# An antibody against a leucine-rich helix of a Clostridium DUF1659 protein

Near the end of a helix in this DUF1659 domain-containing protein from Clostridium sits a leucine that the starting antibody surrounds with both chains. Neighbouring leucines extend the oily patch, with a loop and a strand alongside. Every structure and binding effect here comes from computation, and none has been measured.

Target: MINSTAMKSTLAIKYVAGQDEGGKDILKTQRLGSVKTAATDENMFLVAAALGSLLLNPSVEVRRENENLIVSE

Starting antibody Fv: VH: QVQLQQSGAELARPGASVKLSCKATGYTFTDHPMQWVKQRPGQGMEWIGAINPFNDRTRYTQKFKGKATLTADKSSSTAFMQLRSLASEDSAVYYCARFLLSDGAVALAYWGQGTTLTVSS VL: QAVVTQESALTTSPGETVTLTCRSSTGPEVFFLLANWVQEKPDHLFTGLIGGTSNRVPGVPARFSGSLIGDKAALTITGAQTEDEAIYFCALPIIGQLVFGGGTKLTVL

Here is the predicted structure of the unmutated complex.
């Protein structure tokens, strides 16, 4: 039997950090580790909004990145 | 190294305006928003707002809308805060501060030395 | 309005472990993922210690650690030193603002 166990979640926030010489957006991703796997996607979005209130960079997207352990029993 | 150098102490009369400055060195000024904080004895620390020098966006705590105006001069790498209609409650030490952003860390690491404003009649 | 609450004062001795706590009126919310600890020394010398709950700013001594304990953010000084005597602020980013606690005056005798 193949089982998958959630190990951790990381909140990833992609935002516009600047523009290059041609006016194209430069994108960066800020990660926050140690997110409990039980935290809701709504709560993660609220955390991203809180950080965005202080950084004032246009947010492109918010992701939850999950790490799972996959085993055969 | 990142340094935030603030303008010198100010003495002002009620009703006047003052413009405080925060000169940034040791990093690309437009890459990092600047935070502004007020400290009064017994009143603790209050976040005033932030400015992003890249896009000139600002945000203010409701209490400081109409009181504070944040601007940034990219050519001198300097952030400014103008305080208008000064009153005794505006007497405080004002700080600029900047976040350190790295993998896993979002820390309010860098602080100016503070500017003392005294409003007296 | 969100309120961030800290102990007003704590006393410790050199070599002892002391833990400072930070609680928010909005509960043990995910906003503590953004919790910050800042040190104030005389005269108005501010230094960021920790952000993102537990991430030390480069150059901060390893005796400073951040964590979550129950519904609180915590700053632990393991093996306190006399130069750690200072005021410690918890700062919590929330939507639309950054909220500071009242600060904890740590005395090291």
């Amino acid at each position: 039997m193949i089982n998958s166990t959630a190990m951790k979640s990381t909140l990833a926030i992609k935002y516009v950090a600047g523009q290059d010489e041609g006016g194209k957006d430069i994108l960066k991703t800020q990660r926050l580790g140690s997110v409990k796997t039980a935290a809701t996607d709504e709560n993660m979005f609220l955390v991203a909004a809180a950080l965005g209130s202080l950084l004032l960079n246009p947010s492109v997207e918010v992701r939850r990145e999950n790490e799972n352990l996959i085993v055969s029993e | 190294q990142v340094q935030l150098q603030q303008s010198g102490a100010e003495l002002a009369r009620p009703g006047a305006s003052v413009k405080l400055s925060c000169k940034a060195t040791g990093y690309t000024f437009t890459d990092h928003p600047m935070q502004w904080v007020k400290q009064r004895p017994g009143q603790g620390m209050e976040w005033i707002g932030a400015i992003n020098p890249f896009n000139d966006r600002t945000r203010y705590t409701q209490k400081f809308k109409g009181k504070a105006t944040l601007t940034a001069d990219k050519s001198s790498s300097t952030a400014f805060m103008q305080l208008r209609s000064l009153a005794s409650e505006d007497s405080a030490v004002y700080y600029c501060a900047r976040f350190l952003l790295s993998d896993g860390a979002v820390a309010l690491a860098y602080w100016g030395q503070g500017t003392t404003l005294t409003v007296s009649s | 309005q969100a309120v961030v609450t800290q102990e007003s004062a704590l006393t410790t001795s050199p070599g002892e472990t002391v833990t400072l706590t930070c609680r928010s009126s909005t509960g043990p919310e995910v906003f503590f993922l953004l919790a910050n600890w800042v040190q104030e020394k005389p005269d108005h010398l501010f230094t960021g210690l920790i952000g993102g709950t537990s991430n030390r700013v480069p150059g901060v001594p390893a005796r400073f650690s951040g964590s979550l304990i129950g519904d609180k953010a915590a700053l632990t000084i393991t093996g306190a030193q006399t130069e750690d005597e200072a005021i410690y602020f918890c700062a919590l980013p929330i939507i639309g603002q950054l909220v500071f606690g009242g600060g904890t005056k740590l005395t090291v005798l």

Numbering is sequential along each chain. Antibody residues carry VH or VL, and residues without either belong to the target, including that central leucine, Leu54. Each design is built on the best so far, the incumbent, and compared with it.

## Around the target helix

The VL I94A variant has an estimated affinity close to that of the starting antibody, which remains the incumbent. VL Ile94, in CDR-L3, only grazes Ala50 and Ser53. The alanine's backbone hydrogen-bonds to Ser53, while VL Ile95 loses Leu46. The larger side chain seems dispensable.

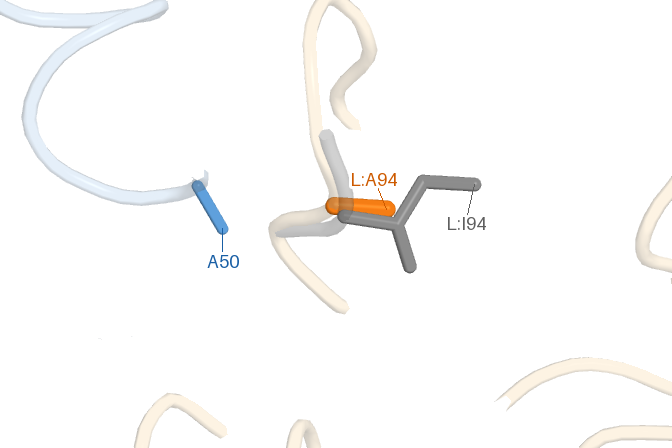
VL I94A beside target Ala50, with the old side chain gray, the new one orange and target residues blue. Only one of the repeated predictions is pictured each time, with dashes for its possible hydrogen bonds; only those that persist from model to model count as bonds in the text.

Following VH V106F, VL P93I and VL L98I, predicted binding is reduced. In CDR-H3, VH Val106 nestles against Gln30, Leu32 and Leu51, whereas phenylalanine keeps only Leu51 and reaches Leu55. Both new VL isoleucines still touch Leu54, but VH Gln35 loses its hydrogen bond to that residue's backbone. The group may fit the helix less well.

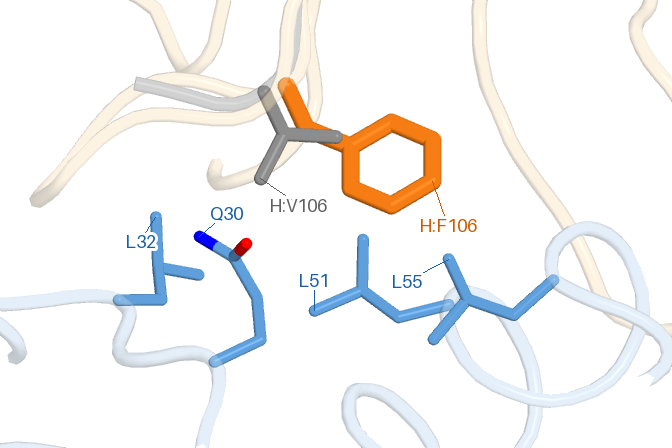
VH V106F with target Gln30, Leu32, Leu51 and Leu55.

Evaluated together, VH P33T, VH A105S and VL F31W are predicted to help binding, and all enter the incumbent. VH Thr33, in CDR-H1, retains proline's packing on Leu55 and adds a hydrogen bond to its backbone. VH Ser105 bonds to Gln30 through its own backbone. VL Trp31 merely brushes Val47, where phenylalanine covered Leu46, Val47 and Ala50. The new hydrogen bonds could explain the gain, though no replacement is isolated.

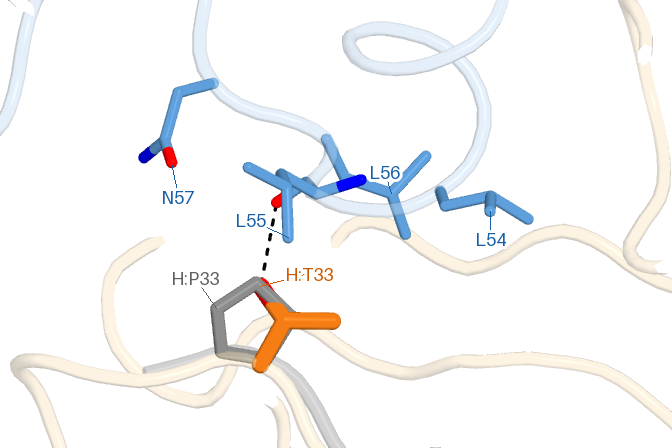
VH P33T with target Leu54, Leu55, Leu56 and Asn57.

Set against the incumbent, VL L33F with VL L34P is judged worse in modelled binding. In CDR-L1, VL Leu33 reaches Leu11, Leu32, Val35 and Val47, while phenylalanine lies only along the helix, on Leu46, Val47 and Ala50. Proline largely gives up the hold of VL Leu34 on Val47 and Leu51. The two leucines probably fill the space between helix and strands better.

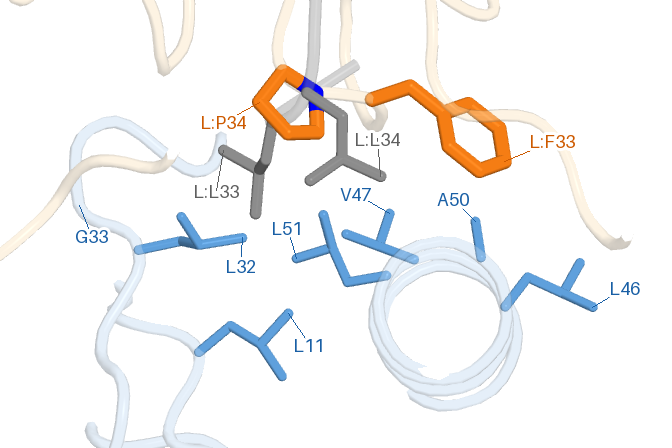
VL L33F and L34P with target Leu11, Leu32, Leu46, Val47, Ala50 and Leu51.

The affinity of VL P93K is estimated to be far below the incumbent's. VL Pro93 rests on Leu54. Lysine touches Leu51 as well, but brings a charge among leucines, where burying it is likely costly. VH Thr33 and VH Asn52 also lose their bonds to the Leu55 backbone. Together with the earlier isoleucine design, this suggests a preference for proline's compact ring.

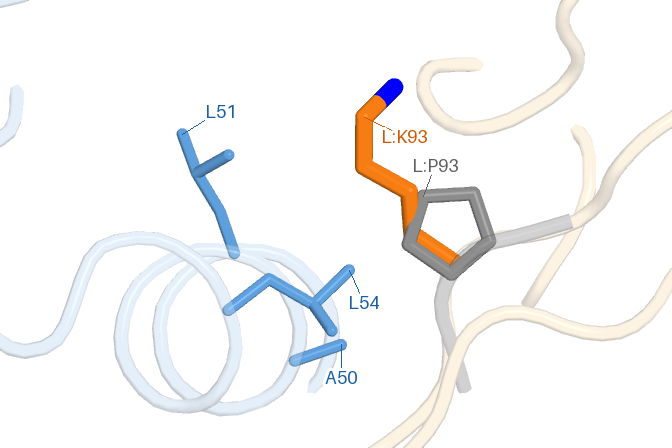
VL P93K with target Ala50, Leu51 and Leu54.

## The helix end and its surroundings

With VH L101Y and VL G96N, computed binding drops sharply. Tyrosine packs on Gln30 and Leu55 just as VH Leu101 does, and VL Asn96 keeps glycine's backbone bond to Ser53. Elsewhere, VH Asn55 loses its bond to Leu56 and VH Val106 leaves Leu32. Added bulk may disturb the loops, but the contacts hardly explain so large a fall.

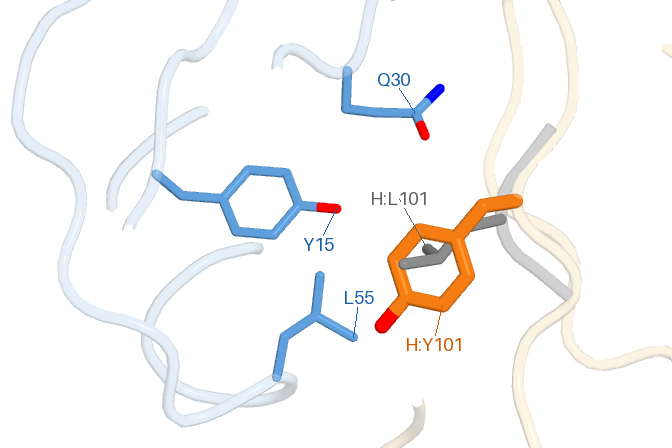
VH L101Y with target Tyr15, Gln30 and Leu55.

The combination of VH T33G, N52R and F99H is predicted to hurt binding. Glycine gives up both the packing and the hydrogen bond of VH Thr33. In CDR-H2, VH Asn52 bonds to the backbones of Leu55 and Leu56, whereas arginine bonds to Ala17 and Asn57. Histidine preserves the contacts of VH Phe99 with Leu54 and Leu55. Helix ends expose unpaired backbone carbonyls, and short polar side chains may serve these best.

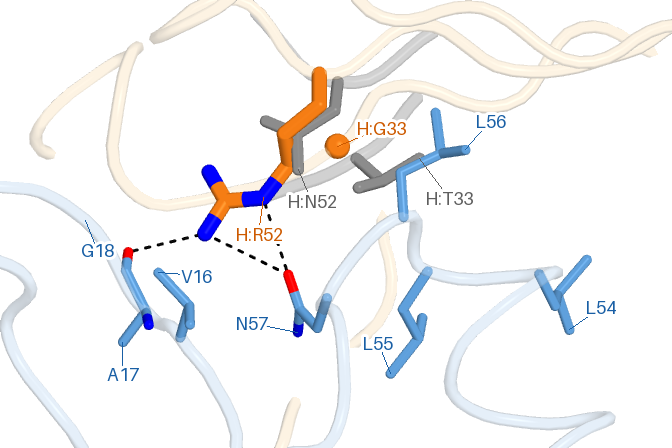
VH N52R and T33G with target Ala17 and Leu54 through Asn57.

## CDR-L1 and the tip of CDR-H3

Compared with the incumbent, VL W31E is judged a weaker binder in the model. Tryptophan lightly touches Val47, and glutamate only skims Asn43. Nearby, VL Leu33 loses Leu11 and Leu32. The aromatic ring may therefore support the loop's shape, or a charge may be unwelcome beside this nonpolar face.

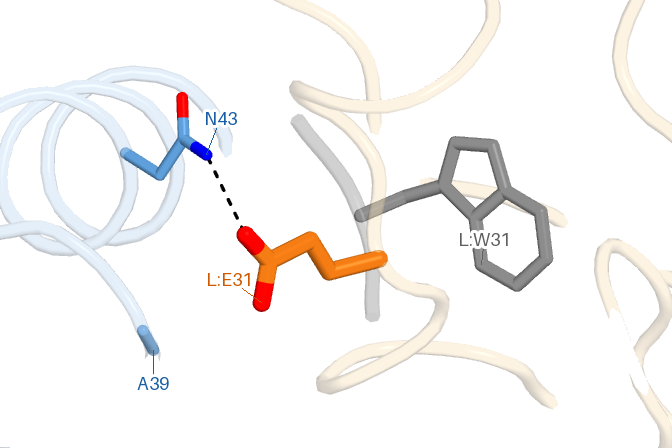
VL W31E with target Ala39 and Asn43, the old binder laid onto the new pose.

Pairing VH G104Q with VL I94A gives a higher estimated affinity, and both are carried forward. VH Gly104 makes backbone-to-backbone bonds with Arg31 and Gly33. Glutamine keeps the Gly33 bond and packs against that residue too. VL Ala94, like the isoleucine, scarcely meets Ala50 and Ser53. Since VL I94A alone made little difference earlier, glutamine is the likelier contributor, although it is not tested alone.

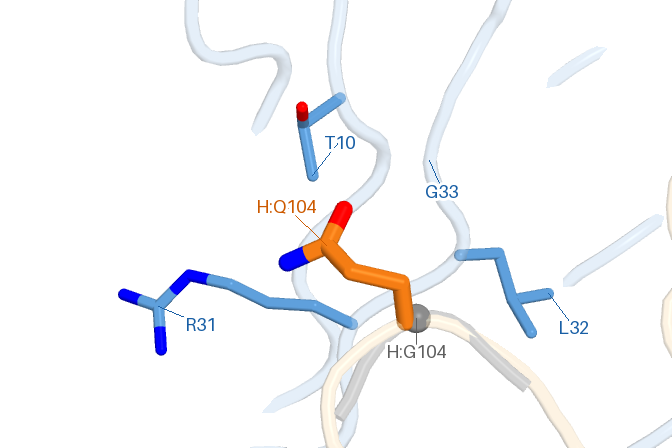
VH G104Q with target Thr10, Arg31, Leu32 and Gly33.

After VH V106I, VL V30Y and VL F32M, predicted binding weakens. Isoleucine loses the Leu32 contact of VH Val106, as phenylalanine did. VL Tyr30 extends valine's reach from Leu46 to Asn43 and Val47, but VL Met32 retains none of phenylalanine's packing on Ala39, Asn43 and Val47. The tyrosine's broader coverage apparently does not offset the other changes.

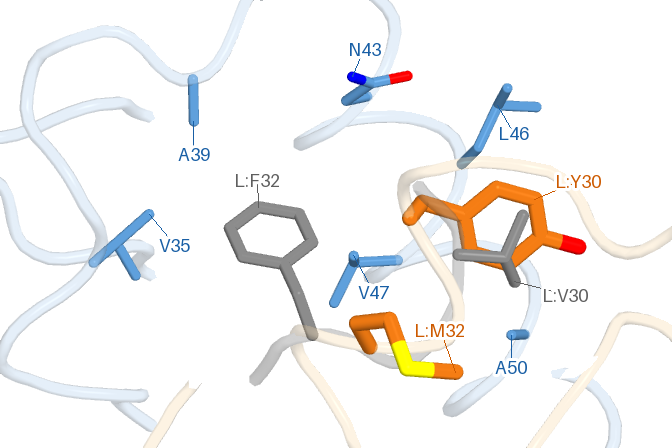
VL V30Y and F32M with target Ala39, Asn43, Leu46 and Val47.

Evaluated alone, VL A35L helps computed binding and joins the incumbent. Neither alanine nor leucine makes lasting contact with the target from this CDR-L1 position. The loop's contacts shift, however: VL Val30 gains Asn43 and Val47, VL Trp31 gains Leu46, and VL Phe32 leaves Ala39, Asn43 and Val47. Leucine plausibly acts from within the antibody, changing how the loop meets the helix.

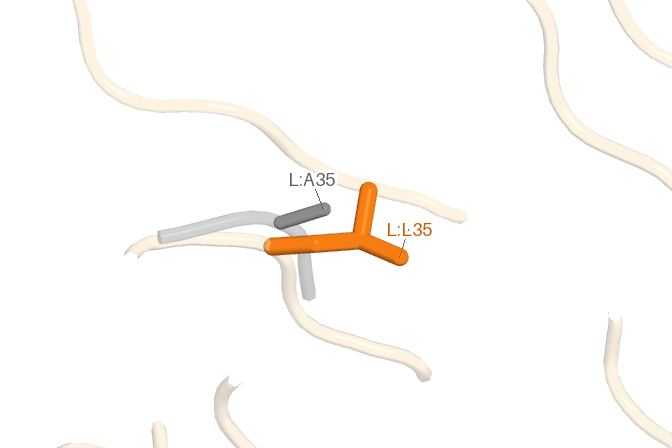
VL A35L, with no target residue close enough to be drawn.

## CDR-H2 and the neighbouring loops

The design with VH N55L, VH R57Q and VL L34Y is judged far worse than the incumbent in predicted binding. VH Leu55 touches Pro58 but cannot make asparagine's bond to the Leu56 backbone, and VH Gln57 loses most of arginine's packing on Leu56. VL Tyr34 trades Leu51 for Ala50, while VL Trp31 comes off the helix. As in the VL Pro34 design, the grip on Leu51 loosens, though the blame cannot be divided.

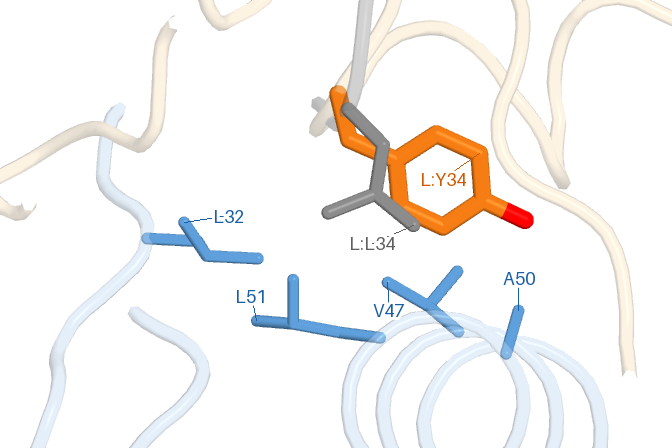
VL L34Y with target Leu32, Val47, Ala50 and Leu51.

For VH F54L with VL P28F, estimated affinity stays close to the incumbent's, and neither is kept. VH Phe54 lies on Gly18 and Gln19, whereas leucine just grazes Ala17 and Gly18. VL Phe28 loses proline's contact with Asn43. These outer contacts seem to matter little, unless a new one between VL Phe32 and Val35 compensates.

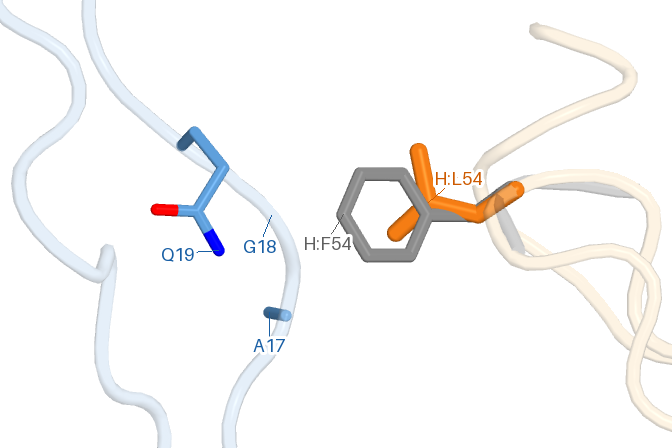
VH F54L with target Ala17, Gly18 and Gln19.

Following VH T33L, VH D103E and VL I95L, modelled binding is greatly reduced. VH Leu33 packs on Leu55 and Leu56 but lacks threonine's hydroxyl, and the backbone bonds from VH Gln35 and VH Asn52 disappear along with threonine's. VL Leu95 loses isoleucine's packing on Ala49 and Ala50. VH Glu103, like aspartate, stays at the fringe of Gln30 and Arg31. The broken network at the helix end is a plausible cause.

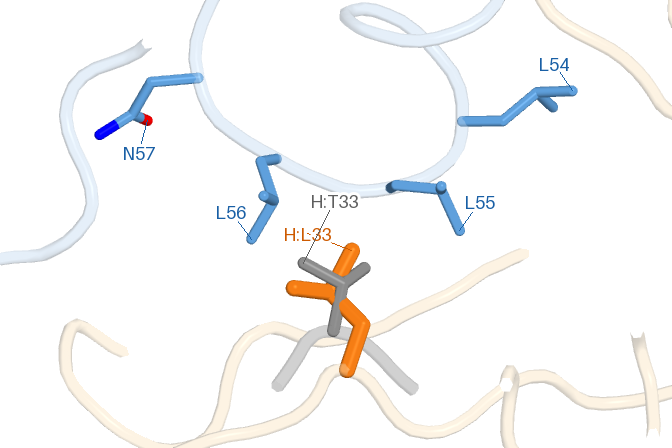
VH T33L with target Leu54, Leu55, Leu56 and Asn57.

Tested together, VH T58N and VH L101I are predicted to hurt binding. VH position 58 has only marginal contact with Leu56 either way, but neighbouring VH Arg59 loses its packing there. Isoleucine, branched closer to the backbone, loosens the contact of VH Leu101 with Gln30. Leucine's shape may suit this spot, though neither alternative is tried alone.

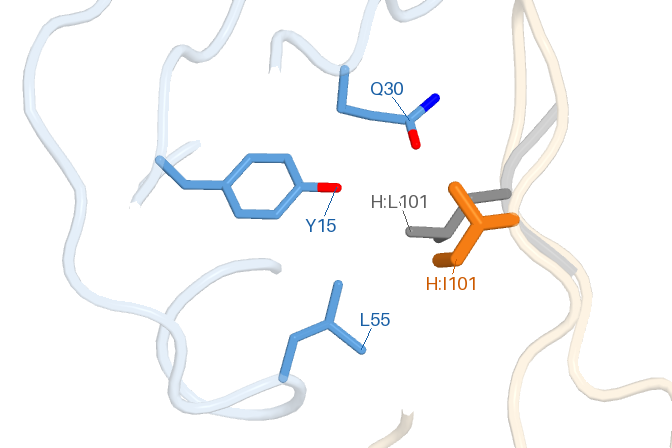
VH L101I with target Tyr15, Gln30 and Leu55.

## What the target wants

The best design carries VH P33T, G104Q and A105S with VL F31W, A35L and I94A. It is predicted to bind far better than the start, with a confidently modelled interface.

Final sequence: VH: QVQLQQSGAELARPGASVKLSCKATGYTFTDHTMQWVKQRPGQGMEWIGAINPFNDRTRYTQKFKGKATLTADKSSSTAFMQLRSLASEDSAVYYCARFLLSDQSVALAYWGQGTTLTVSS VL: QAVVTQESALTTSPGETVTLTCRSSTGPEVWFLLLNWVQEKPDHLFTGLIGGTSNRVPGVPARFSGSLIGDKAALTITGAQTEDEAIYFCALPAIGQLVFGGGTKLTVL

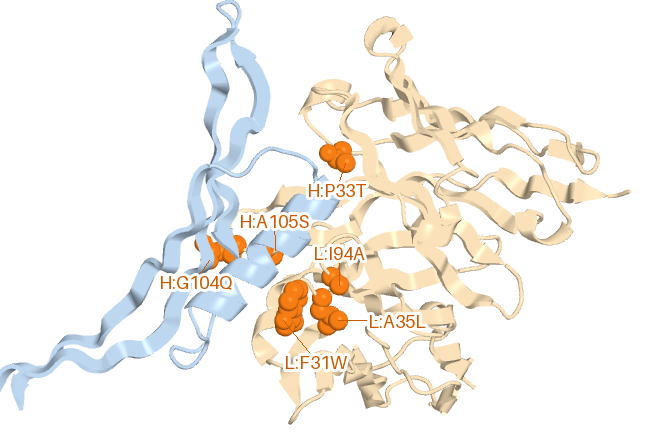
The final complex, with the target pale blue, the binder pale orange and side chains that differ from the start as orange spheres.

The predictions favor a close-fitting nonpolar surface on the helix. VH Trp47, VH Phe99, VL Pro93 and VL Leu98 enclose Leu54. VH Val106, VL Leu33 and VL Leu34 cover the patch around Leu32, Val47 and Leu51, while aromatic VL Trp31 and branched VL Ile95 lie against Ala50. Leucine at VL position 35 appears to help from behind.

At the helix end, they favor hydrogen-bond donors for the exposed backbone of Ser53 through Leu56: VH Thr33, Gln35, Asn52, Asn55 and Arg59. CDR-H3 adds backbone bonds to Gln30 and Gly33, with VH Leu101 packed beside them.

The clearest things to avoid, in the model, are lysine at VL position 93 and glutamate at VL position 31. Designs that enlarge the snug aliphatic residues or remove the donors at the helix end also fare worse, though that evidence comes from grouped replacements.